The target is the small ribosomal subunit protein bS6 from Nitrospirales, or possibly one domain of it. The site lies where a helical face meets the edge of a β-sheet, with loops nearby.

Target sequence: MNQEEIRMYELVVILRHSLGDPEIQQFIDDYTVRIEQSGSIVIKVDNWGKRKLAYEIKGERKGTYLCFNFQGKGAVIQPLENANRINDVILKSMIIRVEKIASDTVAGNEVEERESAVV

Starting nanobody: DVQLVESGGGLVQAGGSLRLSCAASGFTVGDAYMYWGRQAPGKGREWVSGISPGRGKKAYASSVKGRFTISRDNAKNTLYLQMNNLKPEDTALYYCVKRDDIYSDDGSTVWFIYYWGQGTQVTVSS

The predicted pose of the binder on its target:
Amino acid sequence: MNQEEIRMYELVVILRHSLGDPEIQQFIDDYTVRIEQSGSIVIKVDNWGKRKLAYEIKGERKGTYLCFNFQGKGAVIQPLENANRINDVILKSMIIRVEKIASDTVAGNEVEERESAVV
Amino acid sequence: DVQLVESGGGLVQAGGSLRLSCAASGFTVGDAYMYWGRQAPGKGREWVSGISPGRGKKAYASSVKGRFTISRDNAKNTLYLQMNNLKPEDTALYYCVKRDDIYSDDGSTVWFIYYWGQGTQVTVSS
Repeated sequence: MNQEEIRMYELVVILRHSLGDPEIQQFIDDYTVRIEQSGSIVIKVDNWGKRKLAYEIKGERKGTYLCFNFQGKGAVIQPLENANRINDVILKSMIIRVEKIASDTVAGNEVEERESAVV
Repeated sequence: DVQLVESGGGLVQAGGSLRLSCAASGFTVGDAYMYWGRQAPGKGREWVSGISPGRGKKAYASSVKGRFTISRDNAKNTLYLQMNNLKPEDTALYYCVKRDDIYSDDGSTVWFIYYWGQGTQVTVSS
């Protein structure tokens, strides 16, 4: 049995403020697929809205803040960060590991099992 | 009640073809994000293909692009996966998956709830 643990992550992505609501929705849809292609499960997405940046990034002083909460293996993190770095609509991204998002993340027919029995 | 019933799996020779079906009830397939996933023996779950609601934008994992085609028939409320040029590494239990998007009252947060079928086995012999 693979010993790599499933962990919970928060990914904050700041998008160029020039993206309108349809483009933001398209980004959410496409990026969710990118996360899932790594074998991860997206739990929720928060749109925190357009906000002023603390400093100018890529010529912009405002951006749309999104937060993706997902569960997956740690091996998915660096490929996501690398892809984000070269994505023209992403001003900045940041991924942190969290302990747990919610116990109801297994609501519905989610089939991914915890590895507690490996210990 | 959401129900997803996969069929069309079986044993096939390498290079062969199969078409998987997912009969859905309790919702309209054209109104939901629908996916195919698979799990090979001893491996984790792999996303295979997806189709968006409405316009039906399709996406594929790189390992199957050009060989597999996702489609749906809204009149029959059925999702399909046409699998061509099958390889032994395509051997897996294949799942039909529906994603529900649950929005908060102000629309700022969406939660994703996933419904999975029981799966249909595909075995590709060399």

All structures and binding outcomes here are computed, not measured. Residues are numbered sequentially along each chain, not by an antibody scheme.

At the start, the binder's CDR3 loop pairs like an extra strand with the target: Ser108, Val110 and Phe112 form backbone hydrogen bonds with target Asn47, Val45 and Ile43, respectively. Binder Tyr35, Trp47 and Lys57 meet the helical face. All replacements are in the binder.

## Design 1

Problem: How does Y33F+Y115F compare with the starting design?

Solution: The calculation disfavors it, and no reliable pose emerges. Each replacement removes a hydroxyl. Binder Tyr33 only grazes target Asp29 and binder Tyr115 has no lasting contact, so the contacts do not explain the setback.

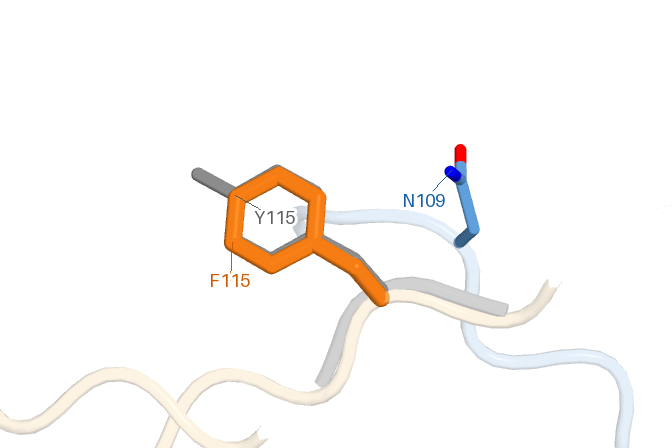
Y115F is overlaid on the earlier pose near target Asn109, with the old side chain gray, the new one orange and target residues blue. Dashes in these pictures mark polar contacts in a single prediction; the text counts only contacts that most of the models share.

## Design 2

Problem: What follows from T109S+F112Y+Y114H, all in CDR3?

Solution: The calculation strongly favors it, making it the best design so far. Binder Tyr112 retains phenylalanine's backbone pairing and its packing against target Thr32, Val42, Ile43 and Val45, while adding a hydrogen bond to Thr32. Binder Ser109 still hydrogen-bonds to target Asp46, without threonine's packing. Binder His114, like tyrosine, rests on target Ile41 and bonds to the Val42 backbone.

The pose shifts, and binder Tyr35 leaves target Glu36. The added hydroxyl plausibly suits a largely nonpolar patch with a polar rim, but no single replacement can be credited.

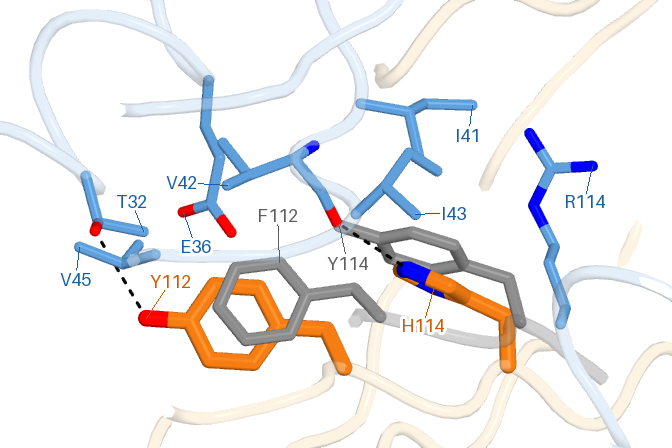
F112Y and Y114H are shown with target Thr32, Ile41, Val42, Ile43 and Val45.

## Design 3

Problem: How does design 2 respond to I102L+V110S+H114Y?

Solution: The result is strongly disfavored, with no dependable pose. In design 2, binder Val110 packs against target Val45, a nonpolar contact that serine probably serves poorly. Binder Ile102 has no regular partner, and position 114 merely regains its starting tyrosine.

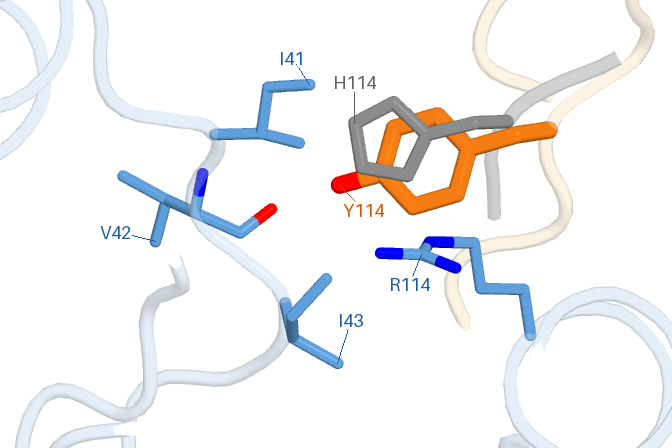
H114Y is overlaid on the earlier pose beside target Ile41, Val42 and Ile43.

## Design 4

Problem: What do two lysines, R99K+I113K, do in design 2?

Solution: They are heavily disfavored by the calculation. Binder Lys99 preserves arginine's salt bridge to target Glu36, and position 113 has no persistent contact before or after. Binder Tyr112, however, loses its hydrogen bond to target Thr32, which may contribute.

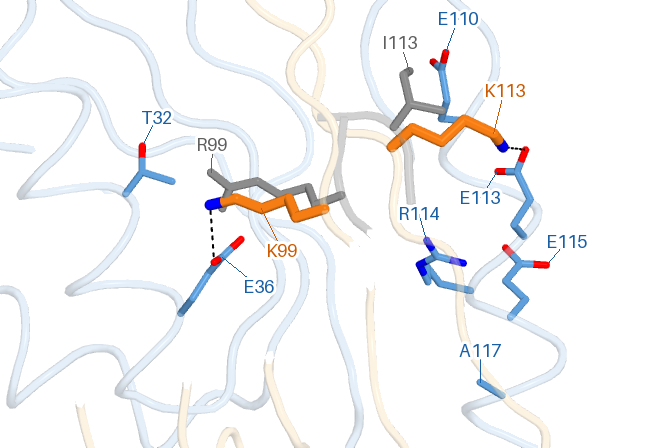
R99K and I113K are shown with target Thr32, Glu36, Glu113 and Glu115.

## Design 5

Problem: How does S108Y+V110S+H114W fare against design 2?

Solution: The calculation disfavors it by a wide margin and cannot place it reliably. Larger rings replace binder Ser108, which pairs with target Asn47, and binder His114, which lies on target Ile41. Crowding is possible, as is lost packing on target Val45 once binder Val110 becomes serine.

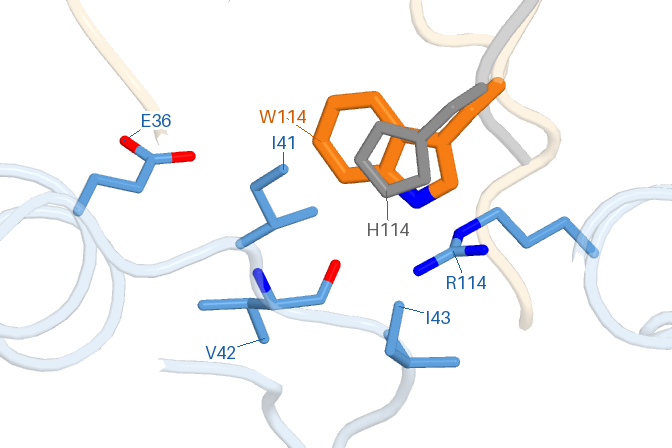
H114W is overlaid on the earlier pose near target Ile41, Val42 and Ile43.

## Design 6

Problem: What happens to design 2 with R99K+Y103F+Y112D?

Solution: It is sharply disfavored, and its pose is uncertain. Aspartate replaces the binder ring covering target Thr32, Val42, Ile43 and Val45, and a short, charged side chain probably suits that patch badly. The other replacements are milder, affecting binder Arg99, which bridges to target Glu36, and binder Tyr103, which brushes target Gln25.

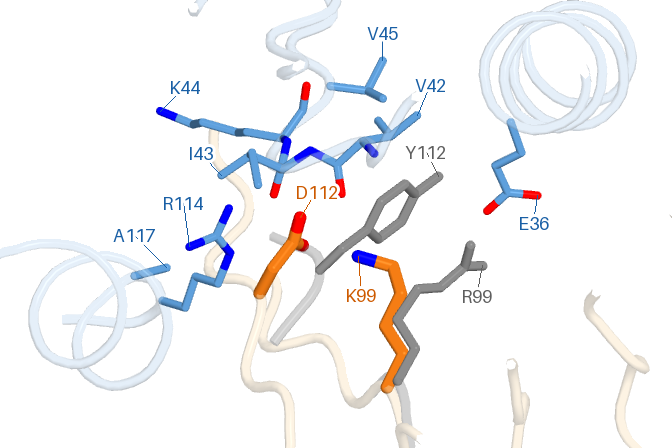
Y112D and R99K are overlaid on the earlier pose with target Glu36, Val42, Ile43 and Val45.

## Design 7

Problem: Where does R99K+I102V+S109I stand relative to design 2?

Solution: The calculation strongly disfavors it, yielding no trustworthy pose. Isoleucine cannot supply the side-chain hydrogen bond that binder Ser109 offers target Asp46. Blame remains uncertain, since binder Arg99, the partner of target Glu36, and the noncontacting Ile102 change too.

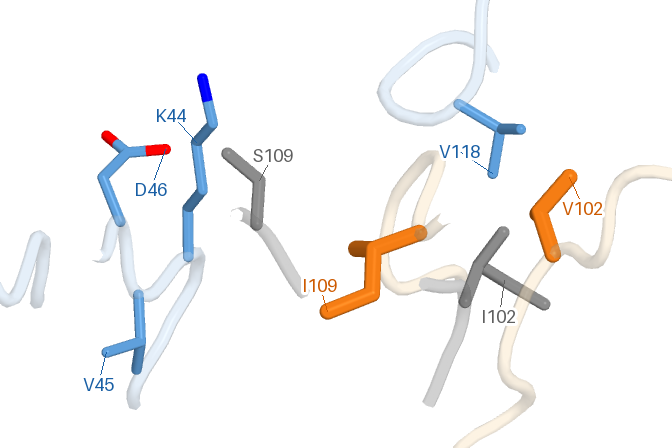
S109I and I102V are overlaid on the earlier pose near target Lys44, Val45 and Asp46.

## Design 8

Problem: What is the effect of Y33K+S108N+S109F on design 2?

Solution: It is greatly disfavored, without a settled pose. All three original binder residues form hydrogen bonds: Tyr33 with target Glu36, Ser108 with the target Asn47 backbone, and Ser109 with target Asp46. Phenylalanine puts a nonpolar ring where a hydroxyl meets a carboxylate, one possible cause.

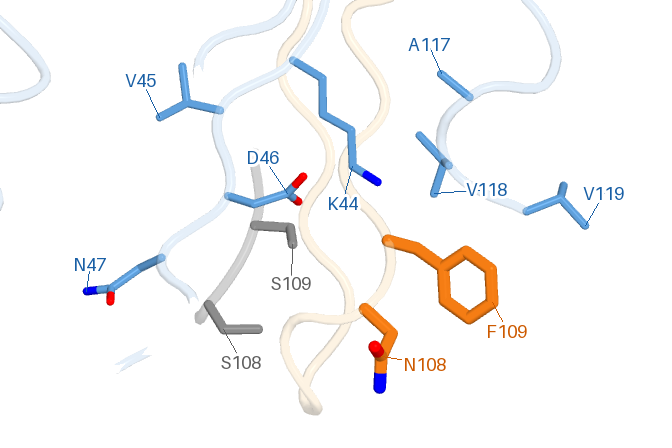
S108N and S109F are overlaid on the earlier pose beside target Asp46 and Asn47.

## Design 9

Problem: How does K57E+D101R+V110L compare with design 2?

Solution: It is favored by the calculation and becomes the best design so far. Binder Arg101 forms a salt bridge with target Asp29, where aspartate has no stable contact, and binder Tyr103 gains a hydrogen bond to target Gln25. Binder Leu110 keeps the backbone bond to target Val45, although both it and Tyr112 stop packing there. Binder position 57 has no steady partner either way.

Matching the acidic helix with a positive charge is a likely benefit, though it is not isolated.

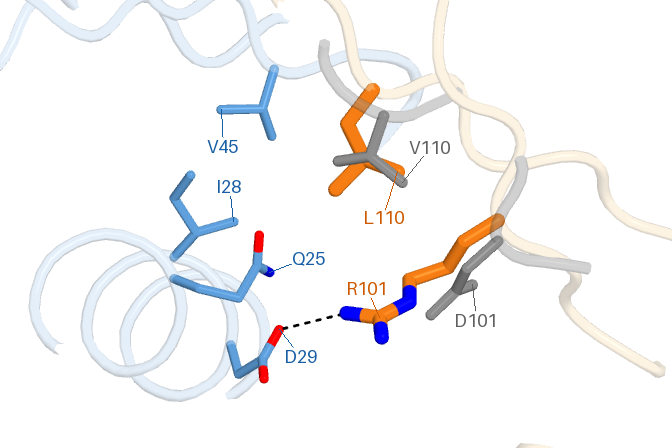
V110L and D101R are shown with target Gln25, Ile28, Asp29 and Val45.

## Design 10

Problem: What does Y33K+W111T do to design 9?

Solution: The calculation favors this pair, which is carried forward as the best design so far. Binder Lys33 gives up tyrosine's hydrogen bond to target Glu36. Binder Thr111 only skims target Ile43 and Lys44, whereas tryptophan packs against Lys44. In the binder's framework, Gln39 gains a hydrogen bond to the target Ser103 backbone, and Trp47 stops packing against target Gln37.

These contacts do not readily explain the gain. They do suggest that Lys33 alone does not account for design 8.

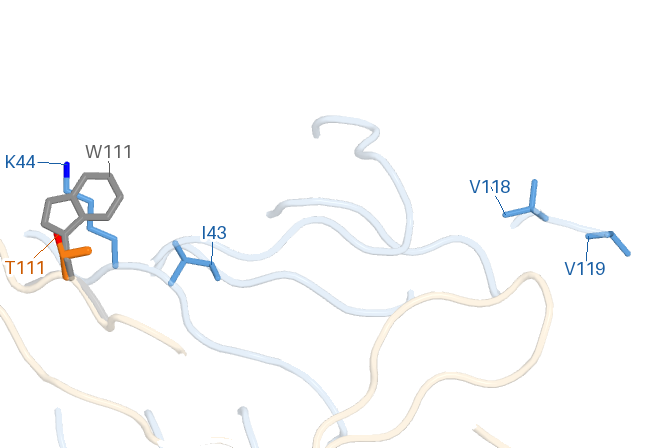
W111T is shown beside target Ile43 and Lys44.

## Design 11

Problem: How does design 10 take Y35E+L110F+H114W?

Solution: The combination is strongly disfavored. Binder Phe110 adds packing on target Ile28 and Val45, and binder Trp114 packs against target Ile41 and Ile43 but lacks histidine's bond to the Val42 backbone. Binder Glu35, replacing a tyrosine that grazes target Ile41, sits near the like charge of target Glu36.

The pose shifts, and binder Gln39, Trp47 and Ser62 lose hydrogen bonds to the target backbone. Repulsion and lost bonds may outweigh the extra packing.

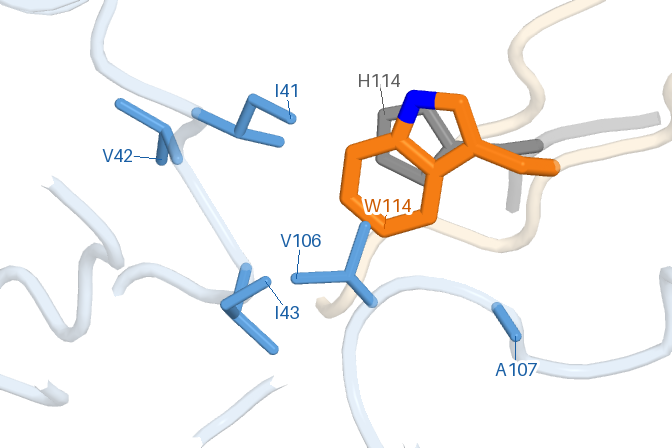
H114W is shown with target Ile41, Val42 and Ile43.

## Design 12

Problem: What comes of S108D+S109T+Y112G in design 10?

Solution: The calculation disfavors it heavily and finds no convincing pose. Glycine removes the binder ring that meets target Thr32, Val42 and Ile43, and may loosen the paired strand. Binder Asp108 also brings negative charge to the pairing with target Asn47, close to Asp46. Binder Thr109 restores the starting residue.

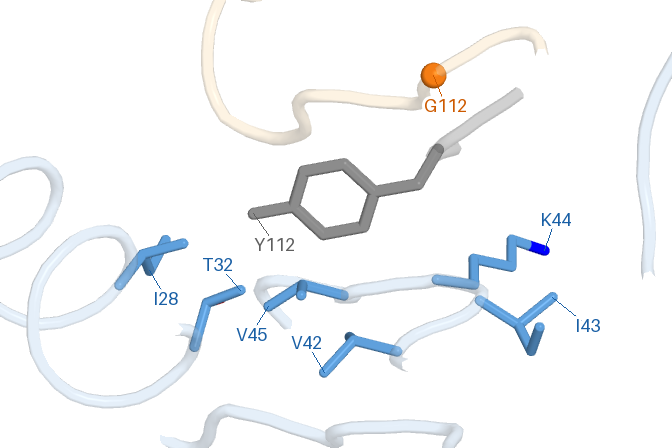
Y112G is overlaid on the earlier pose with target Thr32, Val42, Ile43 and Val45.

## Design 13

Problem: How does S108I+S109A+L110D measure up to design 10?

Solution: It is disfavored by a large margin, and its placement is unresolved. These binder positions bond to target Asn47, Asp46 and Val45, respectively. Alanine lacks the hydroxyl for Asp46, while aspartate brings charge toward nonpolar Val45. Either could unsettle the strand, as could isoleucine's bulk.

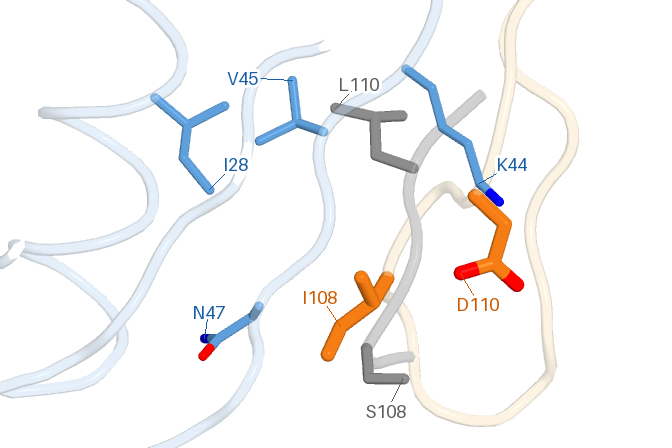
S108I and L110D are overlaid on the earlier pose near target Ile28, Val45 and Asn47.

## Design 14

Problem: What does R99P+L110I+Y115F change in design 10?

Solution: The calculation strongly disfavors the variant. Binder Pro99 loses arginine's salt bridge to target Glu36, though binder Lys33 forms one in the shifted pose. Binder Ile110 retains the backbone bond to target Val45, and binder Phe115 packs against target Val118, where tyrosine only brushes Asn109.

Binder Gln39, Tyr103 and Tyr112 all lose hydrogen bonds. Proline may reshape CDR3 enough to disturb these distant contacts.

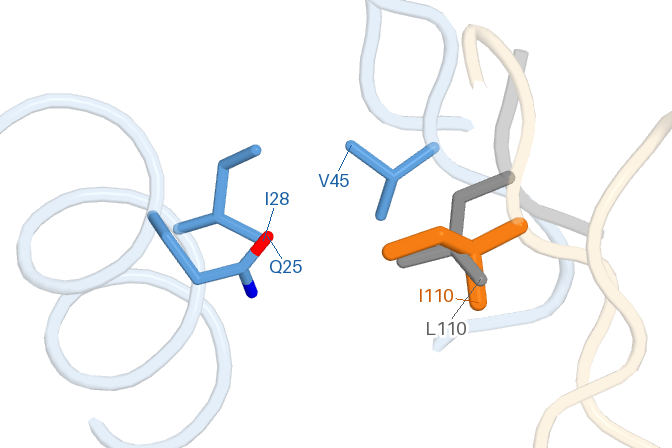
L110I is shown with target Gln25, Ile28 and Val45.

## Design 15

Problem: How does R99D+Y103N+Y112H fare against design 10?

Solution: It is sharply disfavored, with no reliable docking arrangement. Aspartate reverses the binder's charge opposite target Glu36. Asparagine and histidine are shorter than the tyrosines they replace and may fall short of target Gln25 and Thr32, respectively.

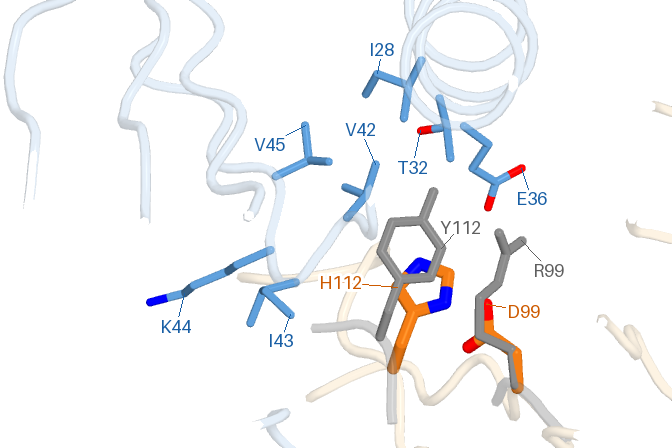
Y112H and R99D are overlaid on the earlier pose with target Thr32, Glu36, Val42 and Ile43.

## Design 16

Problem: What happens when design 10 receives Y35P+R101E?

Solution: The calculation greatly disfavors it, leaving the pose in doubt. Glutamate replaces the binder arginine that bridges to target Asp29, probably turning attraction into repulsion. Binder Tyr35 makes only light contact with target Ile41, but proline there could distort the nanobody's own fold.

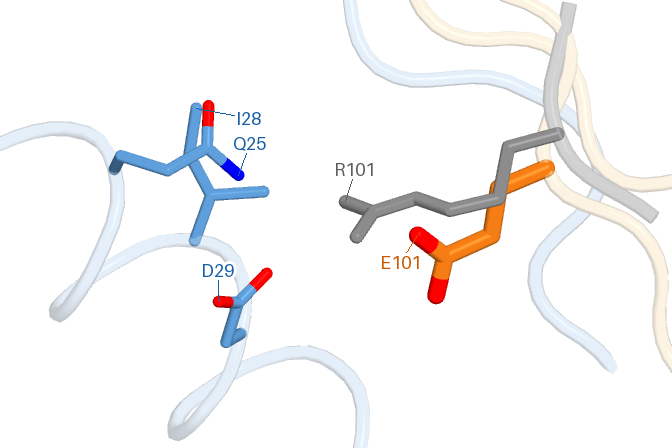
R101E is shown with target Gln25, Ile28 and Asp29.

## Design 17

Problem: How does S109N+I113L+Y115L compare with design 10?

Solution: It is strongly disfavored by the calculation. Binder Asn109 still hydrogen-bonds to target Asp46, and binder positions 113 and 115 make marginal contact at most, before and after. Binder Leu110 gains packing on target Val45, but binder Gln39 loses target Ser103 and binder Trp116 leaves target Ile41. The cost may lie in these indirect losses.

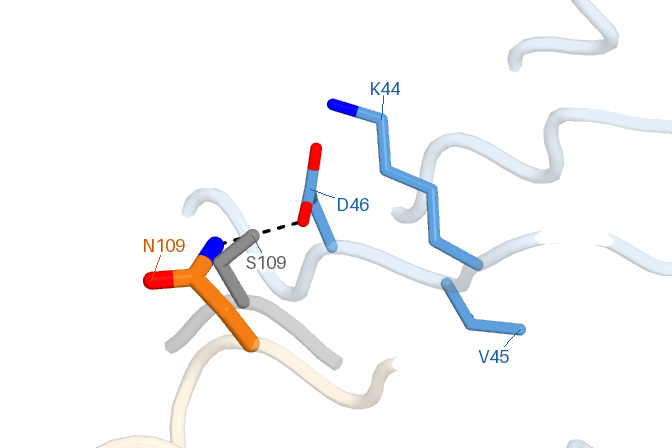
S109N is shown beside target Lys44, Val45 and Asp46.

## Design 18

Problem: What does S109V+T111E do to design 10?

Solution: The pair is heavily disfavored, and no credible pose results. Valine removes the binder hydroxyl that bonds to target Asp46. Glutamate replaces a threonine lightly touching target Ile43 and Lys44; it could attract that lysine, but the target's acidic tail may repel it.

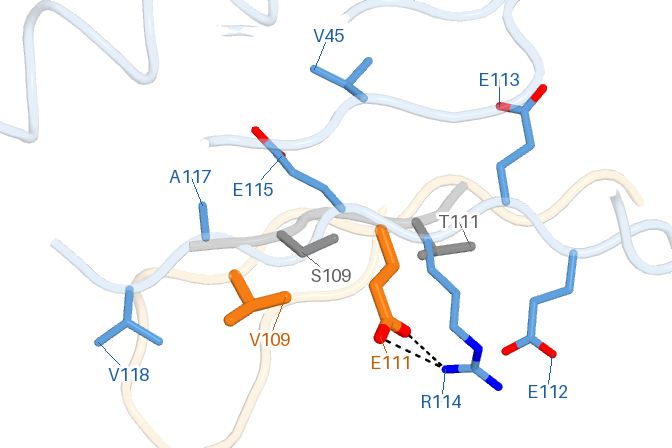
T111E and S109V are shown with target Val45, Glu112, Glu113 and Glu115.

## What the predictions favor

Design 10 is the best overall. The calculation strongly favors it over the start and models its interface with confidence. It carries Y33K+K57E+D101R+T109S+V110L+W111T+F112Y+Y114H.

Final sequence: DVQLVESGGGLVQAGGSLRLSCAASGFTVGDAKMYWGRQAPGKGREWVSGISPGRGEKAYASSVKGRFTISRDNAKNTLYLQMNNLKPEDTALYYCVKRDRIYSDDGSSLTYIHYWGQGTQVTVSS

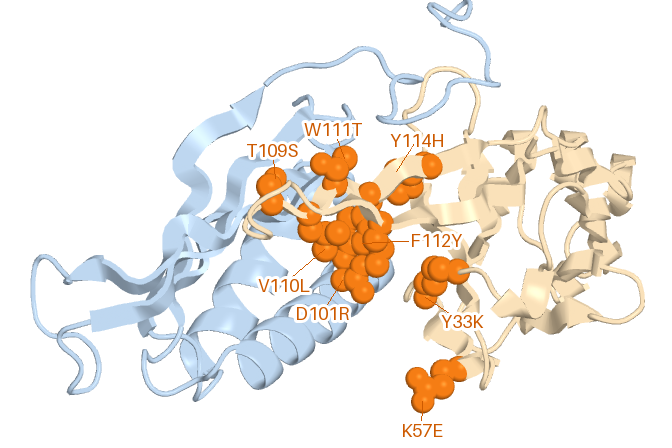
The final complex shows the target in pale blue, the binder in pale orange and the side chains that differ from the start as orange spheres.

Because replacements come in groups, individual preferences are inferences. The predictions favor a CDR3 strand whose positions 108, 110 and 112 pair with target Asn47, Val45 and Ile43. Along it, they favor small serines at 108 and 109, the latter bonding to target Asp46, and leucine or valine at 110. Tyrosine at 112 covers target Val42 and Ile43 while bonding to Thr32, and histidine at 114 reaches the Val42 backbone. Position 111 needs no large ring.

Facing the helix, the predictions favor binder arginines at 99 and 101 for target Glu36 and Asp29, and tyrosine at 103 for Gln25. The framework contributes too: binder Gln39, Trp47 and Ser62 bond to the target backbone, while Trp116 packs against target Ile41, Val106 and Glu112.

The disfavored combinations suggest avoiding acidic side chains opposite target Asp29 and Glu36, nonpolar ones at binder position 109, polar ones at 110, smaller ones at 112, and proline at 35 or 99. Extra packing does not rescue a design here when established hydrogen bonds are lost.